Scientist: Let's set out the two chains first. The target is glutaredoxin-3 from an unclassified Planctomycetota bacterium, possibly just one domain of it.
Target sequence: MKAEIYTWSYCPFCIRAKELLDQRGVAYDEHVMDGKDAELGEVKRKFDHGTVPIVLLDGEFIGGFSELQAVDRAGGLKD
The binder is a nanobody, numbered here straight along its chain.
Starting binder: QVQLQESGGGLVQAGGSLRLSCAASGNISYFDNAGWYRQAPGKEREFVAAIEKDGNTLYADSVKGRFTISRDNAKNTVYLQMNSLKPEDTAVYYCASLDGKYWGQGTQVTVSS

A model of the two together, with the target as the first chain:
Amino acid sequence: MKAEIYTWSYCPFCIRAKELLDQRGVAYDEHVMDGKDAELGEVKRKFDHGTVPIVLLDGEFIGGFSELQAVDRAGGLKD
Amino acid sequence: QVQLQESGGGLVQAGGSLRLSCAASGNISYFDNAGWYRQAPGKEREFVAAIEKDGNTLYADSVKGRFTISRDNAKNTVYLQMNSLKPEDTAVYYCASLDGKYWGQGTQVTVSS
């Protein structure tokens, strides 16, 4: 499976999300949104999600860090 | 543009408590997701606690169970309640937006043994 995440560099939730994906061996493309407020605003509106990280798994929006943790607890993060 | 002003730092004895405040002014939408960071002399700045606009929180392992981050959206203020303080908590505490763009000036917390 492959993840796509939208992040801020100083965001601890984003850092924890990347650590979890690394621990599970899930490859991901990271969009670092530092200084890209307009672009991030469009992504937030598209997914109706007001925080980072914004996480997609195999192209499906799942939420942020809390939702990624829930997927992991259910055994859904598979390399 | 958001301006962040920390307050509530000071000198406290070990085992004591202190409450930091971070008041936001200007365009407060830039402070929807906020956090506290700290830097002790000779050390790198480290994450302490974060809170999102929906109320989700996250803590560094070193402060979990002792510190509580909270917010009062009517006052555009984020708080850090620090209990059971230890000398190793001595640092300058900064509040910041989680995008890393806006930082307060810092408030000194000194914990004496």
């Amino acid at each position: 499976m492959k993840a796509e995440i939208y992040t801020w560099s100083y965001c601890p939730f984003c850092i924890r999300a990347k650590e979890l994906l690394d621990q599970r061996g899930v490859a991901y493309d990271e969009h670092v949104m530092d200084g890209k407020d307009a672009e991030l605003g469009e992504v937030k509106r598209k997914f109706d999600h007001g925080t980072v990280p914004i996480v997609l798994l195999d192209g499906e929006f799942i939420g942020g860090f809390s939702e990624l943790q829930a997927v992991d607890r259910a055994g859904g993060l598979k390399d | 543009q958001v301006q962040l002003q920390e307050s509530g730092g000071g000198l406290v004895q070990a085992g004591g408590s202190l409450r930091l405040s971070c008041a936001a002014s200007g365009n407060i939408s830039y402070f929807d997701n906020a956090g506290w960071y700290r830097q002790a002399p000779g050390k790198e700045r480290e994450f302490v606690a974060a809170i999102e606009k929906d109320g989700n929180t996250l803590y560094a392992d070193s402060v979990k169970g002792r510190f509580t981050i909270s917010r009062d959206n009517a006052k555009n203020t984020v708080y850090l309640q620090m209990n059971s303080l230890k000398p190793e908590d001595t640092a300058v505490y900064y509040c910041a937006s989680l995008d890393g763009k806006y930082w307060g000036q810092g408030t000194q917390v000194t914990v004496s043994s």
Which part of the target matters?

Colleague: A patch built from W8, Y10 and C11 in one loop, H49, G50, T51 and V52 in another, and helix residues P12, F13, R16, D37, L40, K44, F65, S66, E67 and Q69. It mixes exposed aromatics with positive charges (R16, K44) and negative ones (D37, E67). Every structure and every binding outcome here is computed from modelled complexes, not measured.

Scientist: The first candidate makes two changes to the starting binder: L58->R in CDR2 and L98->D in CDR3. The starting complex has no pose reliable enough to say what either leucine touches. Should I expect the pair to boost binding?

Colleague: No, expect a decline; the prediction is plainly worse. The new pose is no more trustworthy, so the contacts can't explain the drop or divide it between the two changes. The starting binder remains the running best.

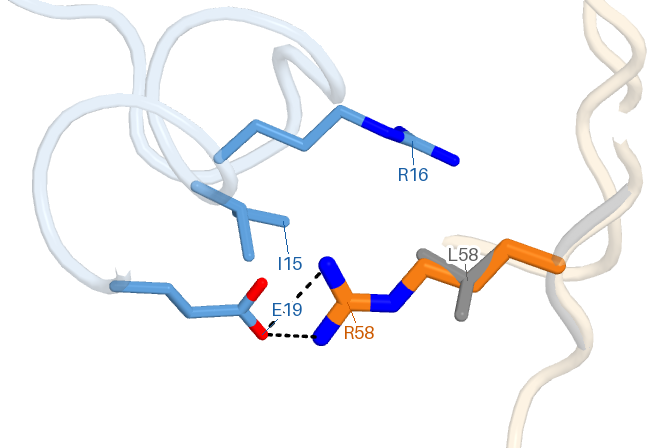
Close-up of L58->R, with the old binder laid onto the new pose: old side chain gray, new one orange, and target residues I15, R16 and E19 blue. These views use one predicted model apiece and draw its polar contacts as dashes; the discussion ignores those that don't recur across predictions.

Scientist: Next, L98->K alone, again with no dependable contacts for L98. I'm worried it might wreck binding. Should I be?

Colleague: Yes, binding is predicted to worsen. Lysine replaces a nonpolar side chain with a charged one, which may not suit this spot, but there is still no reliable pose to test that idea. L98 stays.

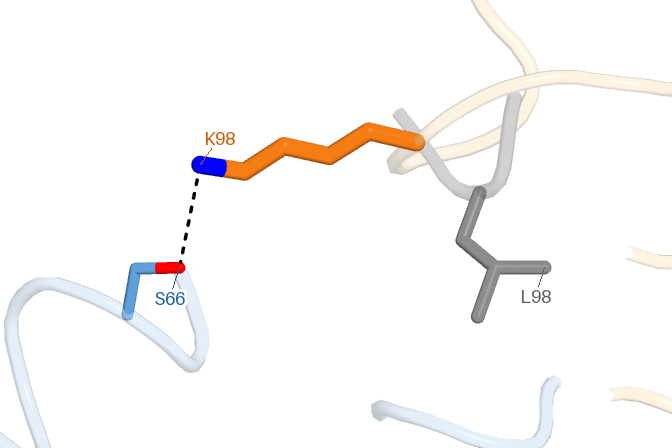
Close-up of L98->K, with the old binder laid onto the new pose and target residue S66 drawn.

Scientist: Now N33->D in CDR1. N33's contacts are equally uncertain. What is the expected outcome relative to the running best?

Colleague: Likely improved. The modelled D33 only grazes the target's W8 and T51. The change adds a negative charge, but contacts that light don't account for the gain. D33 is carried forward.

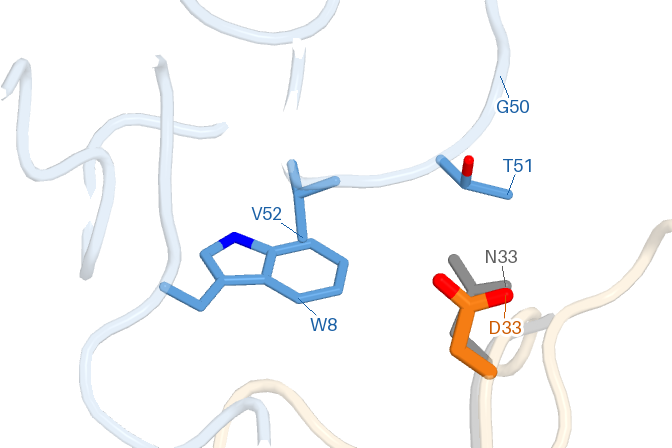
Close-up of N33->D, with target residues W8, G50, T51 and V52.

Scientist: With D33 in place, L58 can be seen packing against the target's P12, F13 and R16. Does L58->F cost us anything in binding?

Colleague: Yes, a large loss is predicted, and the confident pose goes with it. Phenylalanine is also nonpolar, so its larger, rigid ring may simply fit badly here. L58 is kept.

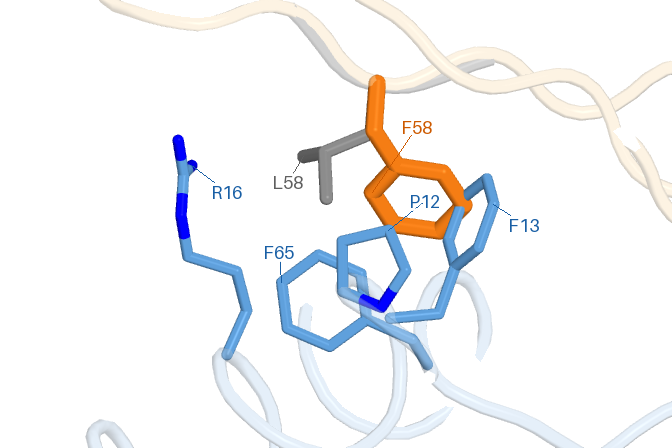
Close-up of L58->F, with the variant laid onto the earlier design's pose and target residues P12, F13, R16 and F65.

Scientist: The next candidate is K101->H in CDR3. K101 forms a salt bridge with the target's D37. Does the variant retain, exceed or fall short of the binding of the running best?

Colleague: It exceeds it, by prediction. H101 hydrogen-bonds to D37 and packs against it, but the whole pose also shifts. Binder residue D32 now packs on T51, Y37 packs on W8, and E52 hydrogen-bonds to S66. In exchange, E52 loses its packing on T51, the backbone of Y59 loses a hydrogen bond to R16, and a backbone pairing between L98 and C11 disappears. With so much moving, the histidine can't claim the gain by itself. H101 joins the running best.

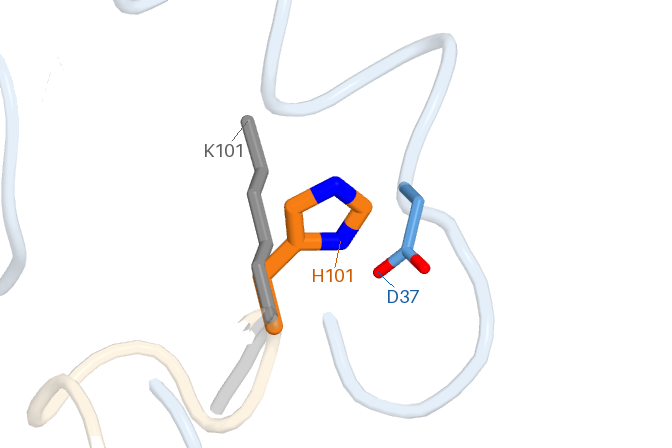
Close-up of K101->H, with the old binder laid onto the new pose and target residue D37.

Scientist: Back to CDR1 with D33->F. D33 now packs on the target's T51. Should I expect a boost?

Colleague: No, expect a steep decline. No confident pose survives. A bulky aromatic in place of a small, charged side chain is a likely reason. D33 stays.

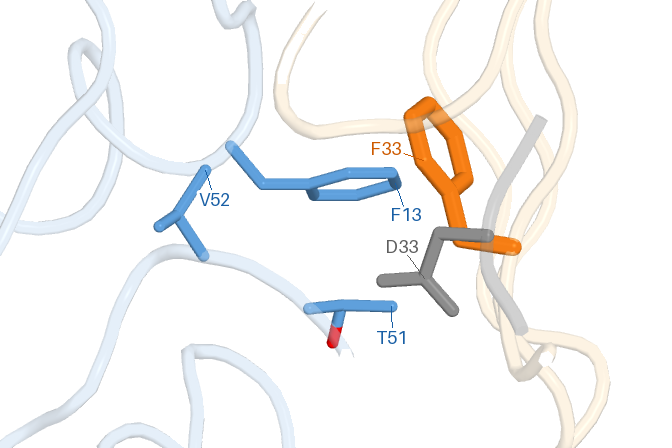
Close-up of D33->F, with target residues F13, T51 and V52.

Scientist: Then a double change in CDR1: Y30->W and D33->T. Y30 just brushes G50, while D33 packs on T51. I'm worried this might wreck binding. Should I be?

Colleague: Yes, binding is predicted to be far worse, and again the pose is lost. Threonine is small, so bulk at 33 can't be the whole story; losing the negative charge may matter too. Because Y30 changed as well, the blame can't be assigned. Neither change is kept.

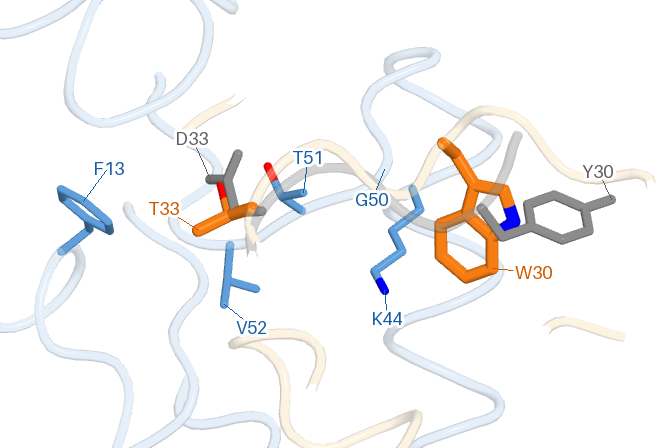
Close-up of D33->T and Y30->W, with target residues F13, K44, G50, T51 and V52.

Scientist: Now two changes in CDR2: E52->D and T57->I. E52 packs on F13 and hydrogen-bonds to S66; T57 touches F13 only lightly. What is the expected outcome against the running best?

Colleague: Likely improved. D52 still packs on F13 but gives up the bond to S66, and I57 touches F13 as lightly as T57 did. Nearby, K53 gains a salt bridge with the target's E67. D54 packs on S66, though its negative charge sits close to E67's. D32 lets go of T51, and L98 of P12. The K53 salt bridge may help, but the gain belongs to the pair. Both changes carry forward.

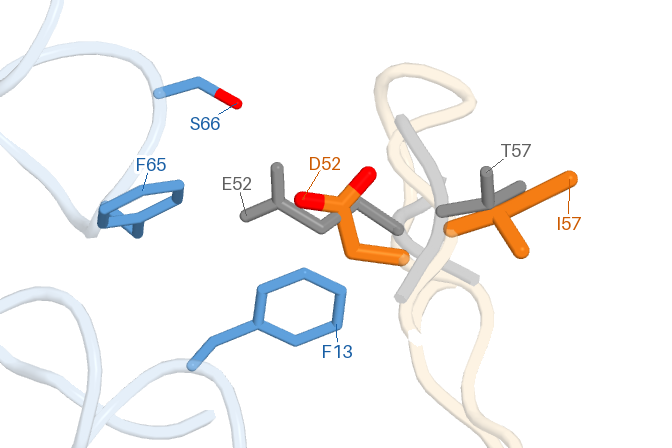
Close-up of E52->D and T57->I, with target residues F13, F65 and S66.

Scientist: Position 58 again, this time L58->E. The leucine is packed on P12, F13 and R16. Does the change cost us anything?

Colleague: No, it is predicted to gain binding. E58 keeps all three packing contacts and adds a salt bridge with R16, the likely reason for the improvement: opposite charges now meet. A50 also packs on P12, and N56 on F65. E58 enters the running best.

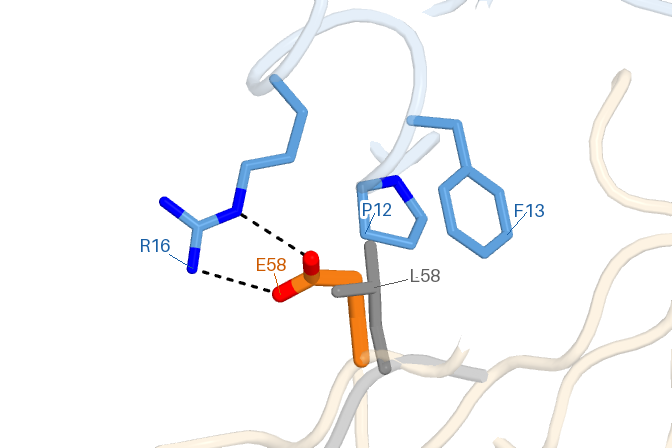
Close-up of L58->E, with target residues P12, F13 and R16.

Scientist: The next candidate puts leucine back with E58->L and adds N56->D. E58 has the contacts you just described; N56 packs on F13 and F65 and hydrogen-bonds to S66. Does it retain, exceed or fall short of the running best?

Colleague: It falls short, by prediction. L58 keeps its packing but loses the salt bridge with R16. D56 keeps F13 and the bond to S66 but drops F65. A50 also loses P12 and F13, and D54 loses S66. Losing the salt bridge fits the gain seen when E58 arrived, but N56->D may share the blame. E58 and N56 both stay.

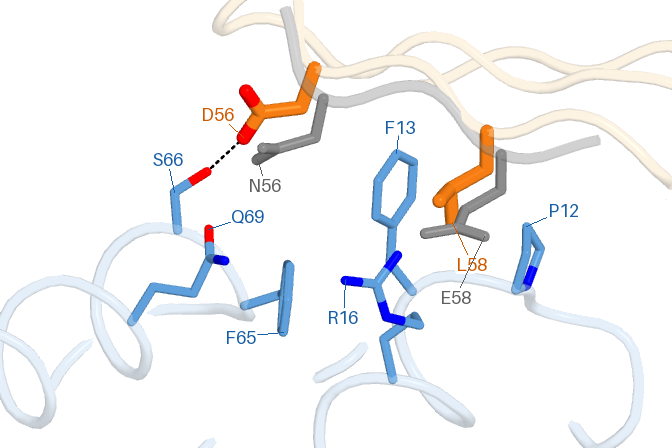
Close-up of E58->L and N56->D, with target residues P12, F13, R16, F65, S66 and Q69.

Scientist: In CDR3, G100 barely reaches the target's W8. Should I expect G100->Y to boost binding by adding an aromatic there?

Colleague: No, expect a large decline, with no confident pose left. Glycine has no side chain, so there may be no room for a ring as big as tyrosine's. G100 stays.

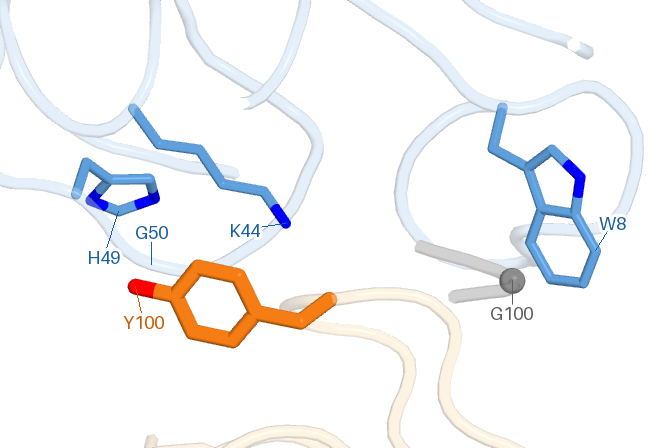
Close-up of G100->Y, with the variant laid onto the earlier design's pose and target residues W8, K44, H49 and G50.

Scientist: Now D32->N in CDR1 with I51->M in CDR2. D32 has no steady contact, and I51 lightly touches F13. I'm worried the pair might wreck binding. Should I be?

Colleague: No, it is predicted to enhance it. Yet N32 still has no steady contact, and M51 touches F13 just as lightly. The listed contacts don't explain the gain, and nothing separates the two changes. Both are carried forward.

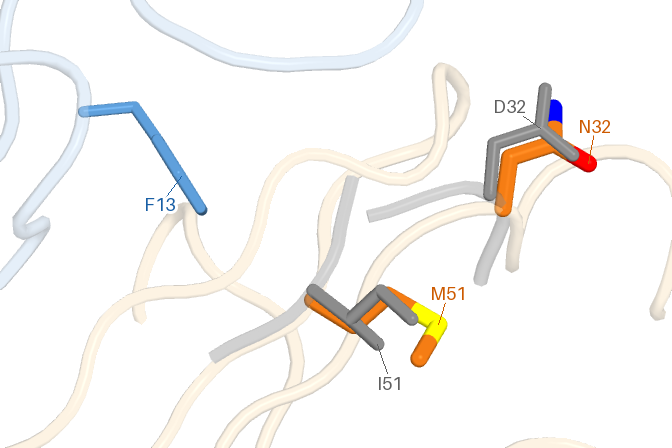
Close-up of I51->M and D32->N, with target residue F13.

Scientist: Next is D33->N, which restores the original residue. D33 currently packs on T51 and hydrogen-bonds to it. What is the expected outcome?

Colleague: Likely impaired relative to the running best. N33 still packs on T51 but loses the hydrogen bond. The two side chains are nearly the same size, so the missing charge and the lost bond are the likely reasons. D33 remains.

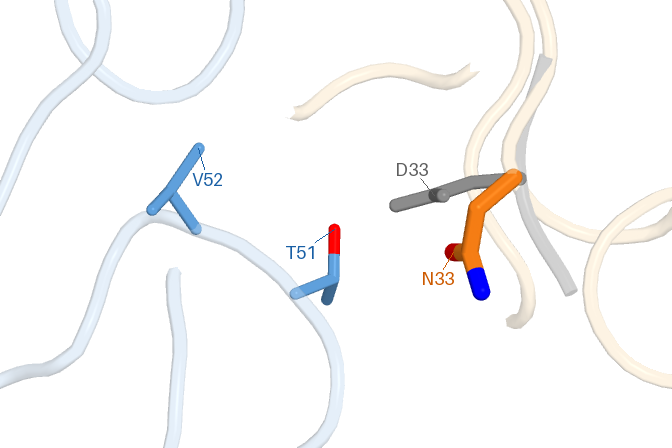
Close-up of D33->N, with target residues T51 and V52.

Scientist: Then D33->S together with N56->R. D33 has those same T51 contacts, and N56 packs on F13 and F65 and bonds to S66. Does this pair cost us anything?

Colleague: Yes, a large loss of binding is predicted. S33 only grazes T51. R56 keeps both aromatic contacts but hydrogen-bonds to Q69 instead of S66, and D99 stops packing on K44. The weakened contact at 33 fits the earlier results there, but the pair can't be split. Neither change is kept.

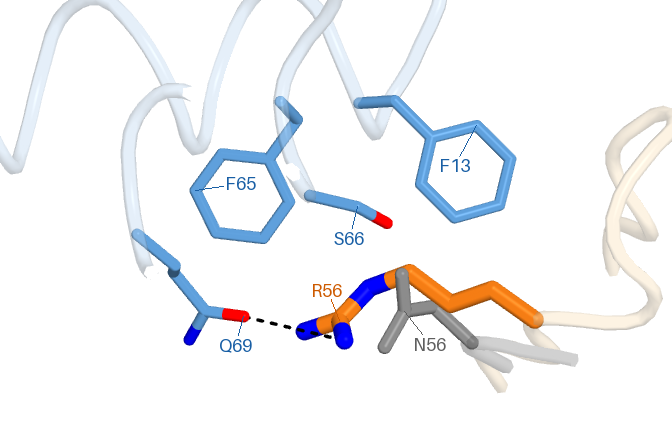
Close-up of N56->R, with target residues F13, F65, S66 and Q69.

Scientist: What about H101->K, which brings back the original lysine? H101 packs on D37 and hydrogen-bonds to it. Does the variant retain, exceed or fall short of the running best?

Colleague: It roughly retains it, by prediction. K101 now hardly touches D37, and D99 loses its packing on K44, yet the outcome is about the same. The D37 contact may therefore contribute little in this context. With no gain, the running best keeps H101.

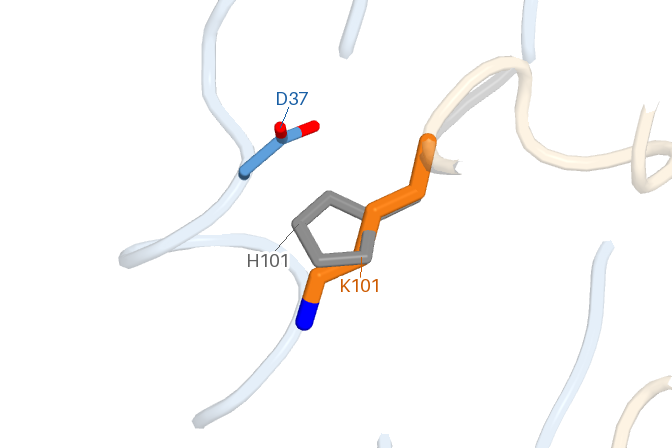
Close-up of H101->K, with target residue D37.

Scientist: Now D52->S with L98->W. D52 and L98 both pack on F13. Should I expect a boost?

Colleague: No, expect a steep decline, and no confident pose. Tryptophan may be too large for L98's place, but D52 was lost at the same time, so that remains a guess. Both original residues stay.

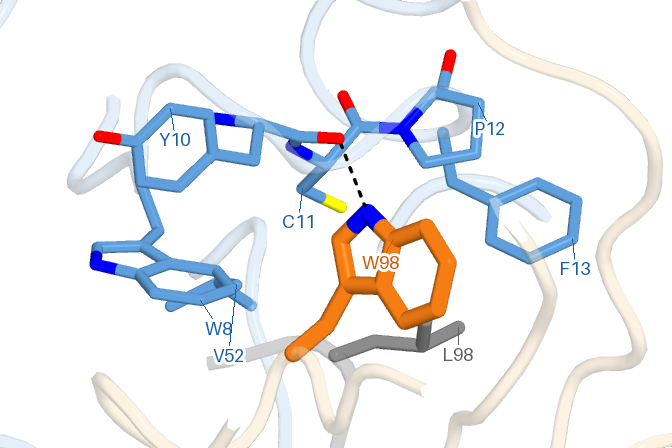
Close-up of L98->W, with target residues W8, Y10, C11, P12, F13 and V52.

Scientist: M51 touches F13 only lightly. I'm worried M51->D might wreck binding. Should I be?

Colleague: Yes, to a degree: binding is predicted to worsen, though not to collapse. D51 touches F13 as lightly as M51 did, so the contacts show little. A charged side chain probably suits this position less well than a nonpolar one. M51 stays.

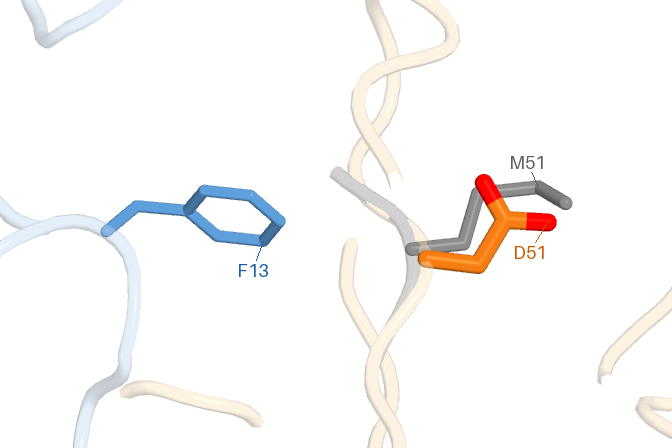
Close-up of M51->D, with target residue F13.

Scientist: A gentler change at 98, then: L98->V. The leucine packs on F13. What outcome is expected relative to the running best?

Colleague: Likely impaired. V98 packs on C11 as well as F13, and D99 gains packing on V52, but H101 loses both its contacts with D37. That loss is a weak explanation, since K101 hardly touched D37 at no predicted cost. Valine's smaller size may matter more. L98 stays.

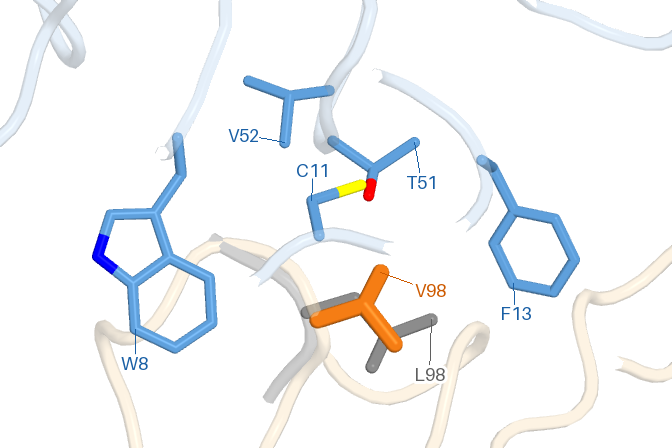
Close-up of L98->V, with target residues W8, C11, F13, T51 and V52.

Scientist: And G100->E? G100 still barely touches W8, and K44 offers a positive charge nearby. Does it cost us anything?

Colleague: Yes, much of the binding is predicted to be lost, even though E100 does form a salt bridge with K44. The backbone of D99 also hydrogen-bonds to K44, and H101 packs on W8. Against that, D33 loses its hydrogen bond to T51, Y37 its packing on W8, and A50 its packing on P12. The new charge pair probably doesn't repay those losses. G100 stays.

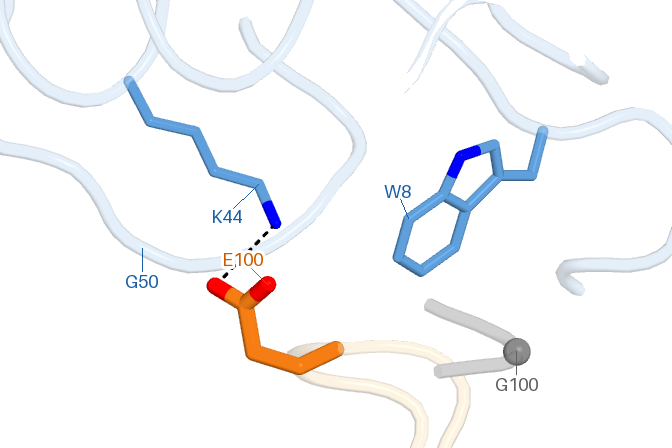
Close-up of G100->E, with the old binder laid onto the new pose and target residues W8, K44 and G50.

Scientist: So which design stands as the overall best?

Colleague: The one carrying D32->N, N33->D, I51->M, E52->D, T57->I, L58->E and K101->H. It is predicted to bind far better than the starting binder, and its modelled interface is now confident.
Final binder: QVQLQESGGGLVQAGGSLRLSCAASGNISYFNDAGWYRQAPGKEREFVAAMDKDGNIEYADSVKGRFTISRDNAKNTVYLQMNSLKPEDTAVYYCASLDGHYWGQGTQVTVSS

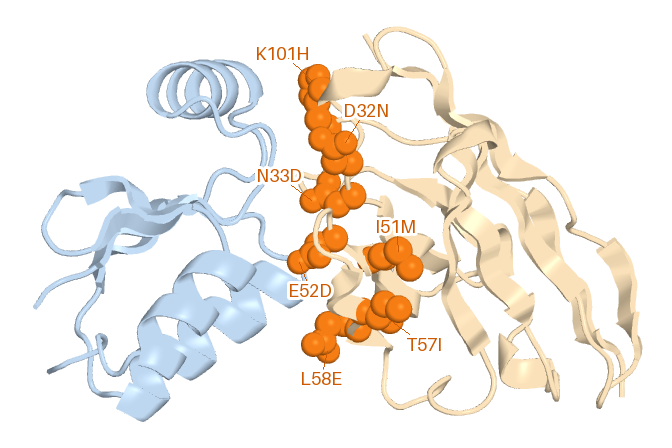
The whole final complex, with the target pale blue, the binder pale orange, and the side chains that differ from the start shown as orange spheres.

Scientist: What does this target want from a binder?

Colleague: The predictions favor a nonpolar core ringed by well-placed charges. At the core, L98 packs on F13, A50 on P12 and F13, and F47 on P12, while Y37 and W103 pack on W8. Y37 also hydrogen-bonds to the backbone of Y10. Leucine is the best residue tried at 98: lysine and valine each did worse alone, and aspartate and tryptophan did worse in pairs.

Scientist: And the charges?

Colleague: Position 58 favors an acid that can both pack and pair with R16. Leucine there is predicted to be weaker, and phenylalanine much weaker. Position 33 favors aspartate beside T51; asparagine, the closest substitute, still falls short. K53 pairs with E67, and D99 with K44. N56 packs on F13 and F65 and bonds to S66, though its replacements were only tried alongside other changes. D52 packs on F13, with the same caution. At 101, histidine and lysine look about equal.

Scientist: What should a designer avoid?

Colleague: Any side chain at 100, judging by tyrosine and glutamate; the predictions favor glycine. Also avoid bulky aromatics at 33 and 58, and a charge at 51, where a nonpolar residue looks better. The broader lesson is that a new salt bridge helps only if the surrounding contacts survive: E58 kept its neighbors in place, and E100 did not.